# A nanobody against a nucleotidyltransferase domain

The surface this nanobody covers combines an exposed strand edge, an aromatic patch and a polar stretch with acidic side chains. It belongs to a nucleotidyltransferase domain-containing protein from Enterobacteriaceae. No experiment underlies the structures or binding outcomes here; all are predictions.

Target sequence: MKALVIFGSTARNERSFDSDIDMLGVYDKEKILSVSKESVSLFLYPETTLREKMVSGDLFALHLVKESIPIYGSDIIKDIYGSFKYKESYIV

Starting nanobody: EVQLVESGGGLVQPGGSLRLSCAASGFTFSSYFMSWVRQAPGKGLEWVAVISRRGIFIDYVDSVKGRFTISRDNAKKSLYLQMNSLRAEDTAVYYCARQKQETELLSVDGVDVRGQGTLVTVSS

Here is the predicted structure of the unmutated complex.
């Protein structure tokens, strides 16, 4: 695993009754996996897939760019997030 | 025990809209990723959309992006699919589905429970 971030309500210091700790790990496999146990949701993204989502301006990628706190691999995260491009249709 | 009951299907003209609903019971709804899957006549199951426990992660199959919106209300234990700009190729039985807690996303392989389905027919 190359990098790990926390995002979402935990990163914004916002907690609710359904409080999740939302985490994203960057790894070198082909599939997007998720593991949800108790209060933790971990998303495992292939680096290539995450970069594609950033370049396309995917809404989830936007949340990550705005709300992530890196735990591990911050240089890799900075590089990946730096490729983010807003969609032209967001402004409608 | 675990039940997912879909509603809101029907006959609609191309370009029309429908809103599907799913009532969940028998499990802790807020603890699971939920999805919509569909089966067109004579075809296999296709993953349509997925939503995370709190809605922070949402994704769609490419053919419905920009037209369909998945949402959930954890207090009401309900899942929704707003379908706009419907096309003939959207004709299918739509199923509310629960994802396994350790699962591949964007795939029908992650589904462990689904409902009976609701038929959506898009016909001119």
């Amino acid at each position: 695993m190359k990098a790990l971030v926390i995002f979402g309500s935990t990163a914004r210091n916002e907690r609710s009754f359904d409080s999740d700790i939302d985490m994203l790990g960057v790894y070198d496999k082909e599939k997007i996996l998720s593991v949800s146990k108790e209060s933790v949701s971990l998303f495992l993204y292939p680096e290539t897939t995450l970069r594609e989502k950033m370049v396309s301006g995917d809404l989830f990628a936007l949340h990550l760019v705005k709300e992530s706190i890196p735990i591990y691999g911050s240089d890799i995260i900075k590089d990946i997030y730096g490729s983010f491009k807003y969609k032209e249709s967001y402004i409608v | 025990e675990v039940q997912l009951v879909e509603s809101g299907g029907g006959l609609v003209q191309p370009g029309g809209s429908l809103r599907l609903s799913c009532a969940a019971s028998g499990f802790t709804f807020s603890s699971y990723f939920m999805s919509w899957v569909r089966q067109a006549p004579g075809k296999g199951l296709e993953w349509v959309a997925v939503i995370s426990r709190r809605g922070i992660f949402i994704d769609y199959v490419d053919s419905v992006k920009g037209r369909f919106t998945i949402s959930r209300d954890n207090a009401k234990k309900s899942l929704y699919l707003q379908m706009n700009s419907l096309r003939a190729e959207d004709t299918a039985v739509y199923y509310c589905a629960r994802q396994k807690q350790e699962t591949e996303l964007l795939s029908v392989d992650g589904v462990d429970v689904r409902g009976q389905g609701t038929l959506v027919t898009v016909s001119s």

Numbering runs sequentially along each chain, without an antibody scheme. Each round edits the incumbent, the best binder so far.

## The CDR2 face and the CDR3 strand

Round 1 makes S52->D and L106->Y, and the predicted effect on affinity is detrimental. The tyrosine keeps leucine's contact with target I32 and adds a hydrogen bond to target Y45, which binder F57 stops touching. The aspartate sits near target D22, so charge repulsion may outweigh the new bond.

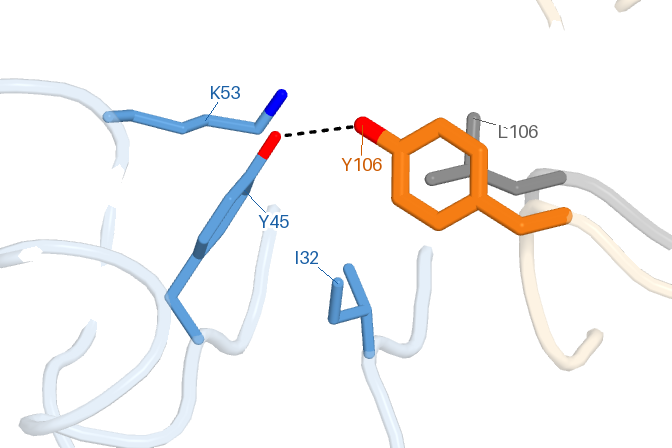
L106->Y, with the old side chain gray, the new one orange, and target I32, Y45 and K53 blue. In every panel, a dashed line is a polar contact in that particular model; only those that persist from model to model count as bonds in the text.

Upon R53->S and L105->I in round 2, the complex is expected to form less readily. Serine is too short to keep arginine's salt bridge to target D20 or its hydrogen bonds to target E38, V40 and S41. Isoleucine keeps the backbone bond to target I32 but loses target F43. Either loss could matter.

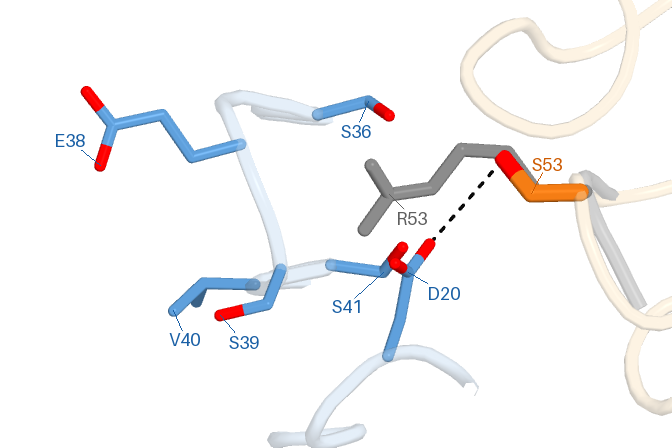
R53->S beside target D20, S36, E38, V40 and S41.

In round 3, predicted binding by the E104->P variant surpasses the incumbent's, and the edit is kept. Glutamate lies against target K31 and L33, forming a salt bridge with the lysine, whereas proline only grazes them. The contacts do not explain the gain; proline may stiffen CDR3 in a suitable shape.

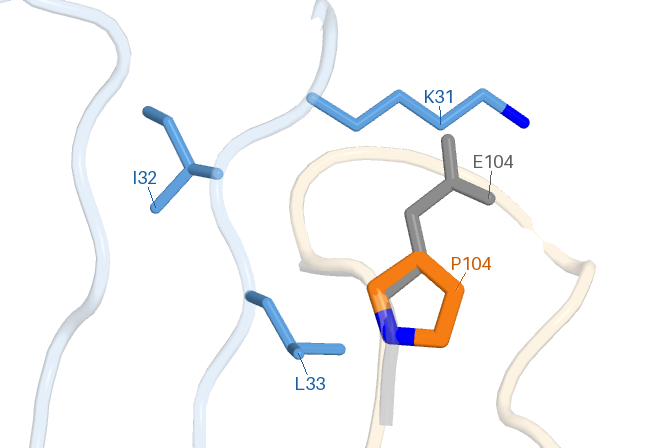
E104->P beside target K31, I32 and L33.

Round 4 pairs Y32->K with I56->L, and the computed effect is strongly detrimental. Binder Y32, in CDR1, has no steady contact, while binder I56 rests on target F7. The variant cannot be placed reliably, so the cause stays open.

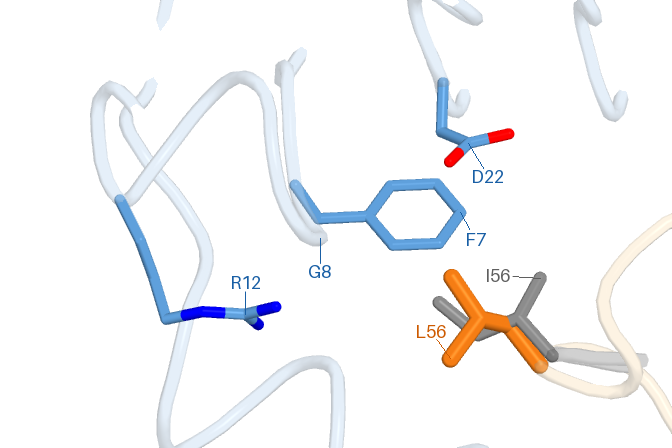
I56->L near target F7, G8, R12 and D22.

With Q101->G in round 5, the modelled complex forms far less readily. Binder Q101 pairs backbone to backbone with target S36, and the variant has no dependable placement. Glycine can make the same bond, but its flexibility may loosen this stretch of CDR3.

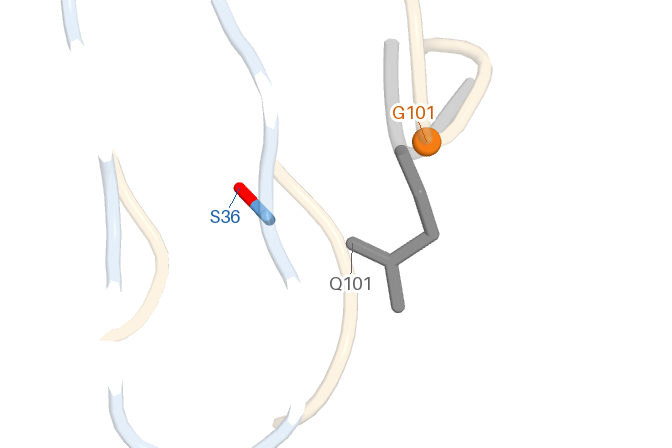
Q101->G opposite target S36.

In round 6, binding with R53->L and F57->I is predicted to trail the incumbent's by far. Leucine cannot supply arginine's side-chain hydrogen bonds, and isoleucine replaces a ring nestled against target F43 and F60. No convincing complex emerges to show which matters more.

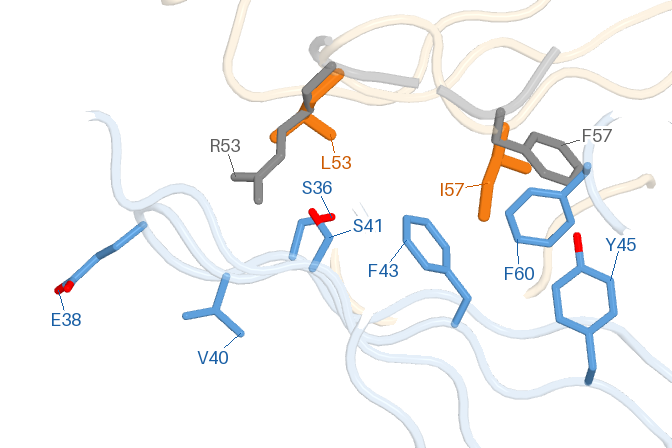
R53->L and F57->I with target S36, E38, V40, S41, F43 and F60.

## The aromatic patch and its charged rim

Round 7 brings S31->D and F57->M, with a beneficial expected effect on affinity, and both are carried forward. Binder position 31 only brushes target S36 before and after. Methionine, flexible and nonpolar, keeps the contacts with target F43 and F60. Meanwhile target F43 gains binder S52 as a partner and loses binder L105. The patch may fit better, but neither edit is tested alone.

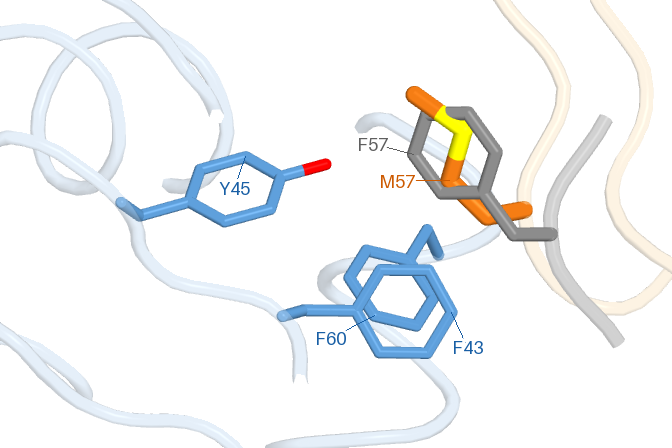
F57->M against target F43, Y45 and F60.

After D59->N and P104->M in round 8, the complex is predicted to form far less readily. Neutral asparagine cannot keep aspartate's salt bridge to target K53, and methionine removes proline's backbone restraint. Both are plausible costs, although the variant's position is uncertain.

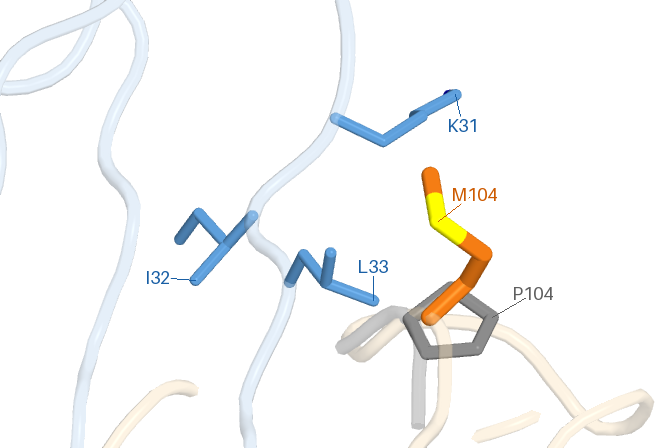
P104->M beside target K31, I32 and L33.

In round 9, computed binding with T103->N and L105->E falls far behind the incumbent's. Asparagine retains the backbone bond to target S34. Glutamate gives up leucine's backbone bond and packing at target I32, turning to target L33 and a salt bridge with target K31. The binder shifts, and its R54 loses a salt bridge to target D20. The new charge pair seems a poor exchange for strand pairing.

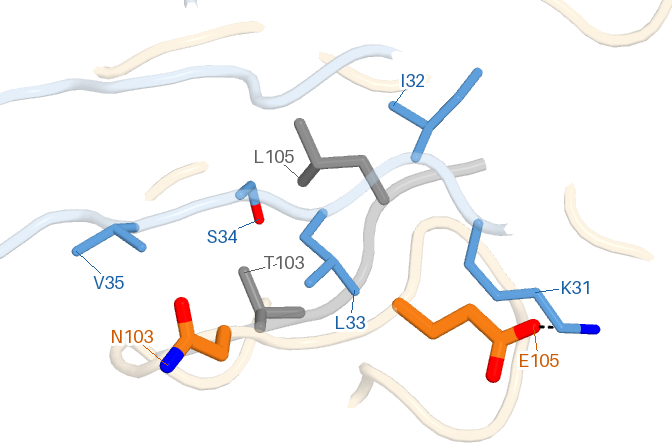
L105->E and T103->N along target K31 to V35, with the old binder laid onto the new pose.

Round 10 combines I58->N and D59->K, and the modelled effect is severely detrimental. Binder I58 only skims target D58, but the edit at 59 puts a positive charge where an acid pairs with target K53. Repulsion is a reasonable guess, with no reliable structure to confirm it.

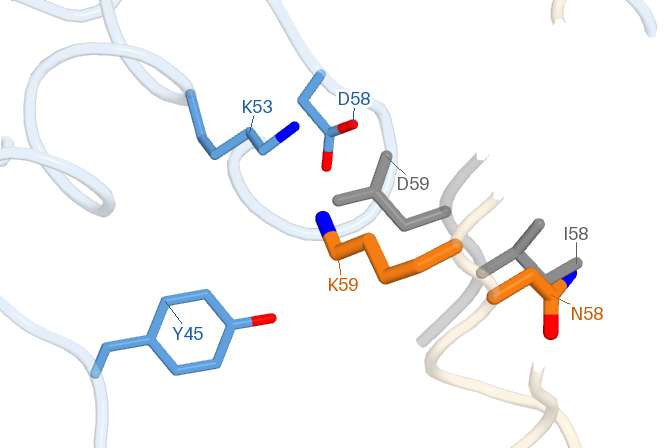
D59->K and I58->N near target Y45, K53 and D58.

## The polar loop and the neighboring strands

Upon R53->K alone in round 11, the complex is expected to form less readily. Lysine keeps the hydrogen bond to target S41 and makes a salt bridge to target D20, which the incumbent's arginine now lacks. However, it loses the contact with target S36 and the bonds to the backbone of target E38 and V40. Charge alone appears insufficient: arginine's broad, flat end can donate hydrogen bonds to several spaced acceptors at once.

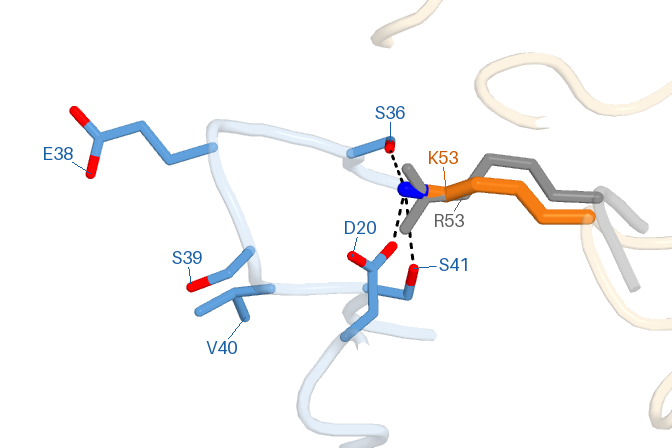
R53->K beside target D20, S36, E38, V40 and S41.

In round 12, predicted binding with I56->H and L105->Y lags far behind the incumbent's. Binder I56 sits against target F7, F60 and H63, and binder L105 against target I32 and S34. More polar rings may fit these places badly, but the variant adopts no trustworthy pose.

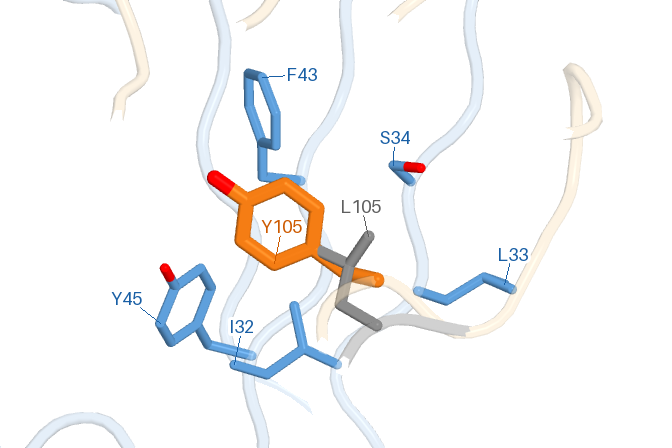
L105->Y near target I32, S34, F43 and Y45.

Round 13 makes R53->Y and L105->V, with a strongly detrimental computed effect. Tyrosine is unlikely to reproduce arginine's bonds to the target loop, and valine has less reach than leucine toward target I32 and S34. The new contacts cannot be assigned with confidence.

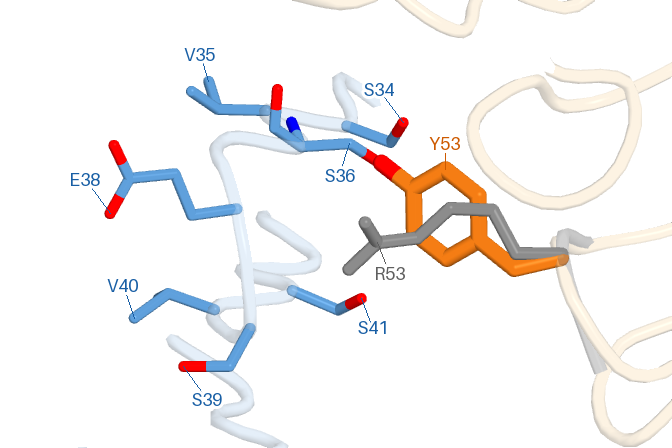
R53->Y near target S36 and E38 to S41, with the variant laid onto the earlier design's pose.

With S52->W and P104->W in round 14, the modelled complex forms much less readily. Binder S52 already meets target F43, so tryptophan may crowd that spot, while the lightly touching proline gives way to a bulky residue with a freer backbone. The binding geometry is unresolved.

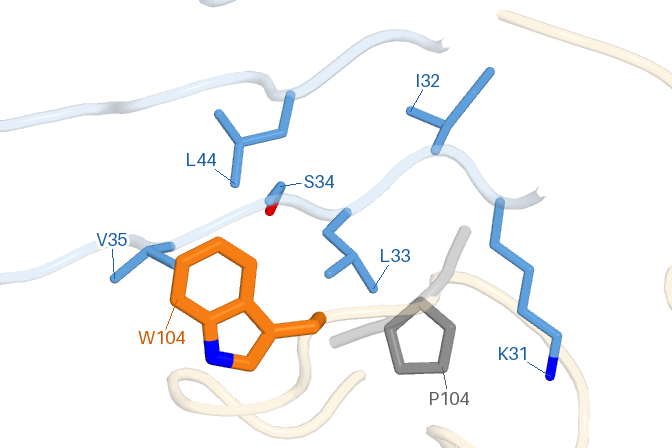
P104->W near target K31 to V35 and L44, with the variant laid onto the earlier design's pose.

In round 15, binding with I58->Y and L105->Y is predicted to fall well short of the incumbent's. Binder Y58 gains contact with target F60, but binder Y105 moves to target K31 and L33 and loses the backbone bond to target I32. As in round 9, binder R54 parts from target D20 and binder I56 from target H63, suggesting that a disturbance in CDR3 reaches CDR2.

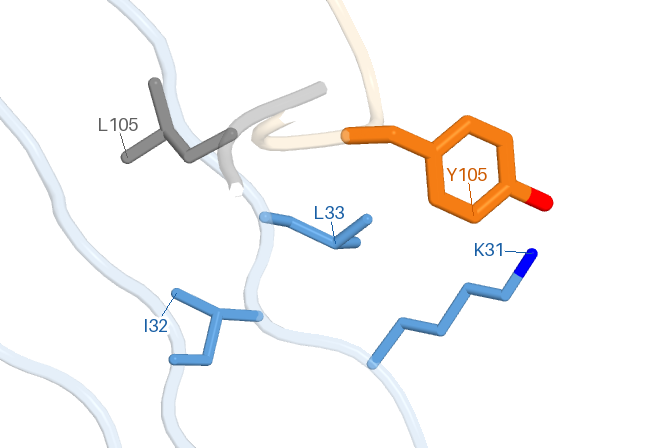
L105->Y beside target K31, I32 and L33, with the old binder laid onto the new pose.

## Across the strand edge and the sheet face

Round 16 repeats Q101->G, now with binder D31 and M57 present, and the expected effect is detrimental, though less so than in round 5. The backbone bond to target S36 survives, so that contact does not explain the loss. Added flexibility would fit both results.

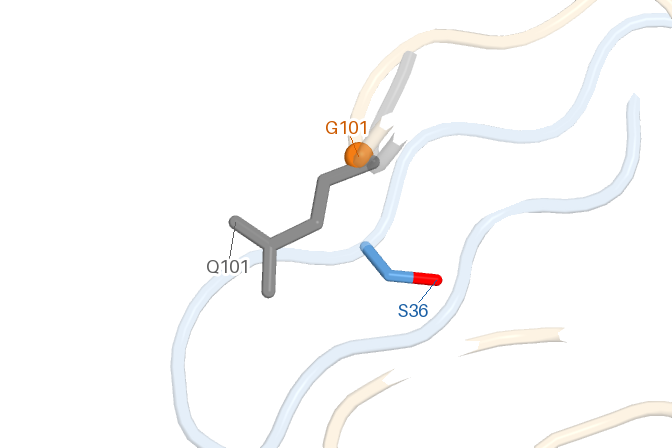
Q101->G next to target S36.

Upon I56->K and P104->W in round 17, the complex is predicted to form far less readily. Tryptophan gains packing along target K31 to L33, and binder R53 regains its salt bridge to target D20. Lysine, however, trades isoleucine's close fit with target F7, F60 and H63 for glancing contacts. Losing that fit, the proline or both may outweigh the gains.

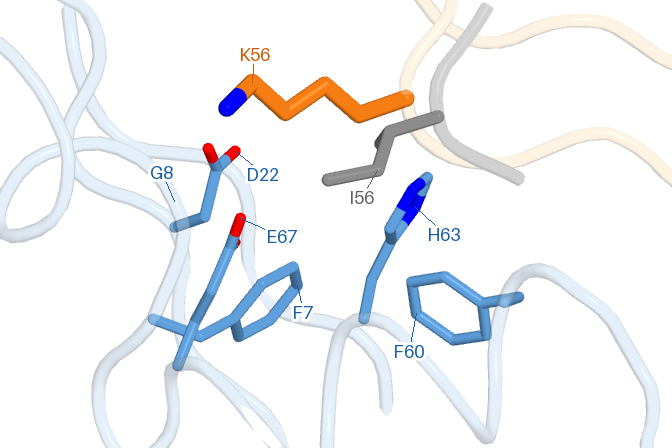
I56->K among target F7, G8, D22, F60, H63 and E67.

In round 18, computed binding with S52->G and R53->Y trails the incumbent's by a wide margin. Glycine removes the side chain next to target F43, and tyrosine again replaces the arginine that bonds to the target loop. No pose is reliable, but the result agrees with the other edits at binder position 53.

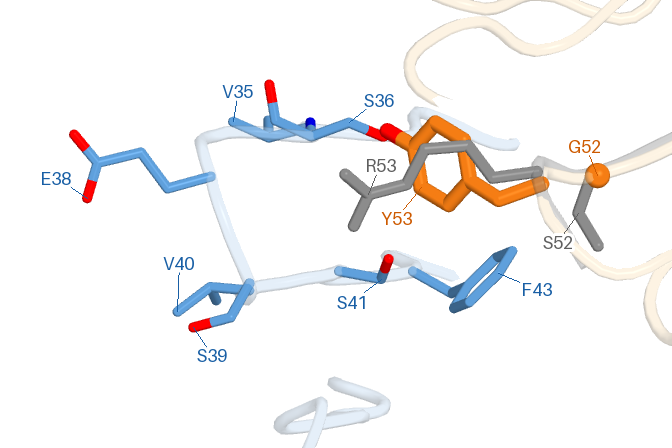
R53->Y and S52->G near target S36, E38 to S41 and F43, with the variant laid onto the earlier design's pose.

Round 19 makes F33->D and K100->E; the predicted effect is beneficial, and both are kept. In CDR1, aspartate exchanges phenylalanine's packing against target S34 and F43 for a hydrogen bond to that serine. Binder position 100, in CDR3, has no steady contact either way. Elsewhere, binder R54 gains hydrogen bonds to target S41 and the backbone of target S39, and binder I56 reaches target F43. Removing the ring may let CDR2 settle closer, though the two edits cannot be separated.

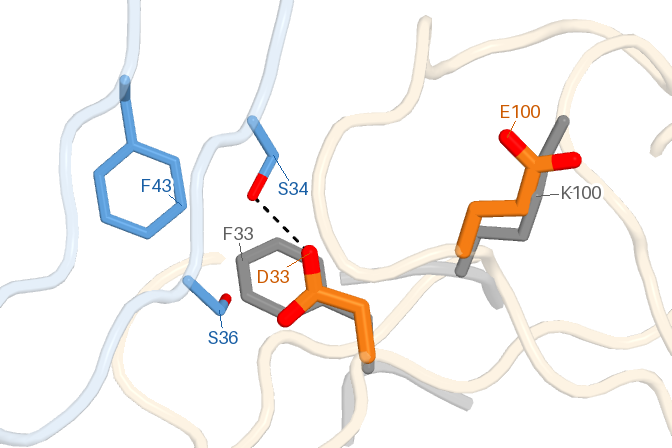
F33->D and K100->E with target S34, S36 and F43.

## The whole interface

The best design is that of round 19. It carries S31->D, F33->D, F57->M, K100->E and E104->P, and is predicted to bind far better than the start, with a confidently modelled interface.

Final nanobody: EVQLVESGGGLVQPGGSLRLSCAASGFTFSDYDMSWVRQAPGKGLEWVAVISRRGIMIDYVDSVKGRFTISRDNAKKSLYLQMNSLRAEDTAVYYCARQEQETPLLSVDGVDVRGQGTLVTVSS

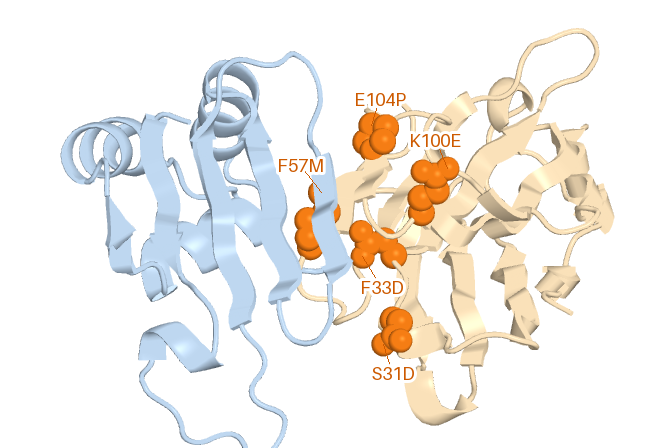
The final complex, with the target pale blue, the binder pale orange and the side chains that differ from the start as orange spheres.

The predictions favor a CDR3 that pairs with the strand edge, joining the backbones of binder Q101, T103 and L105 to target S36, S34 and I32. They prefer glutamine to glycine at binder position 101 and proline to glutamate at 104. Every variant replacing binder L105 fares worse, though always alongside another edit.

In CDR2, they favor arginine at 53 for hydrogen bonds to the target loop, with binder R54 pairing with target D20 and D22. The best design also has a small serine at 52, nonpolar side chains at 56 and 57 over target F7, F43 and F60, and an acid at 59 facing target K53. In CDR1, a small polar side chain at 33 can serve beside target S34.

Mostly on the evidence of paired edits, the predictions discourage bulk or negative charge at binder position 52, positive charge at 56 or 59, and charged or aromatic residues at 105. They also caution against buying a new salt bridge at the cost of hydrogen bonds to this target's backbone.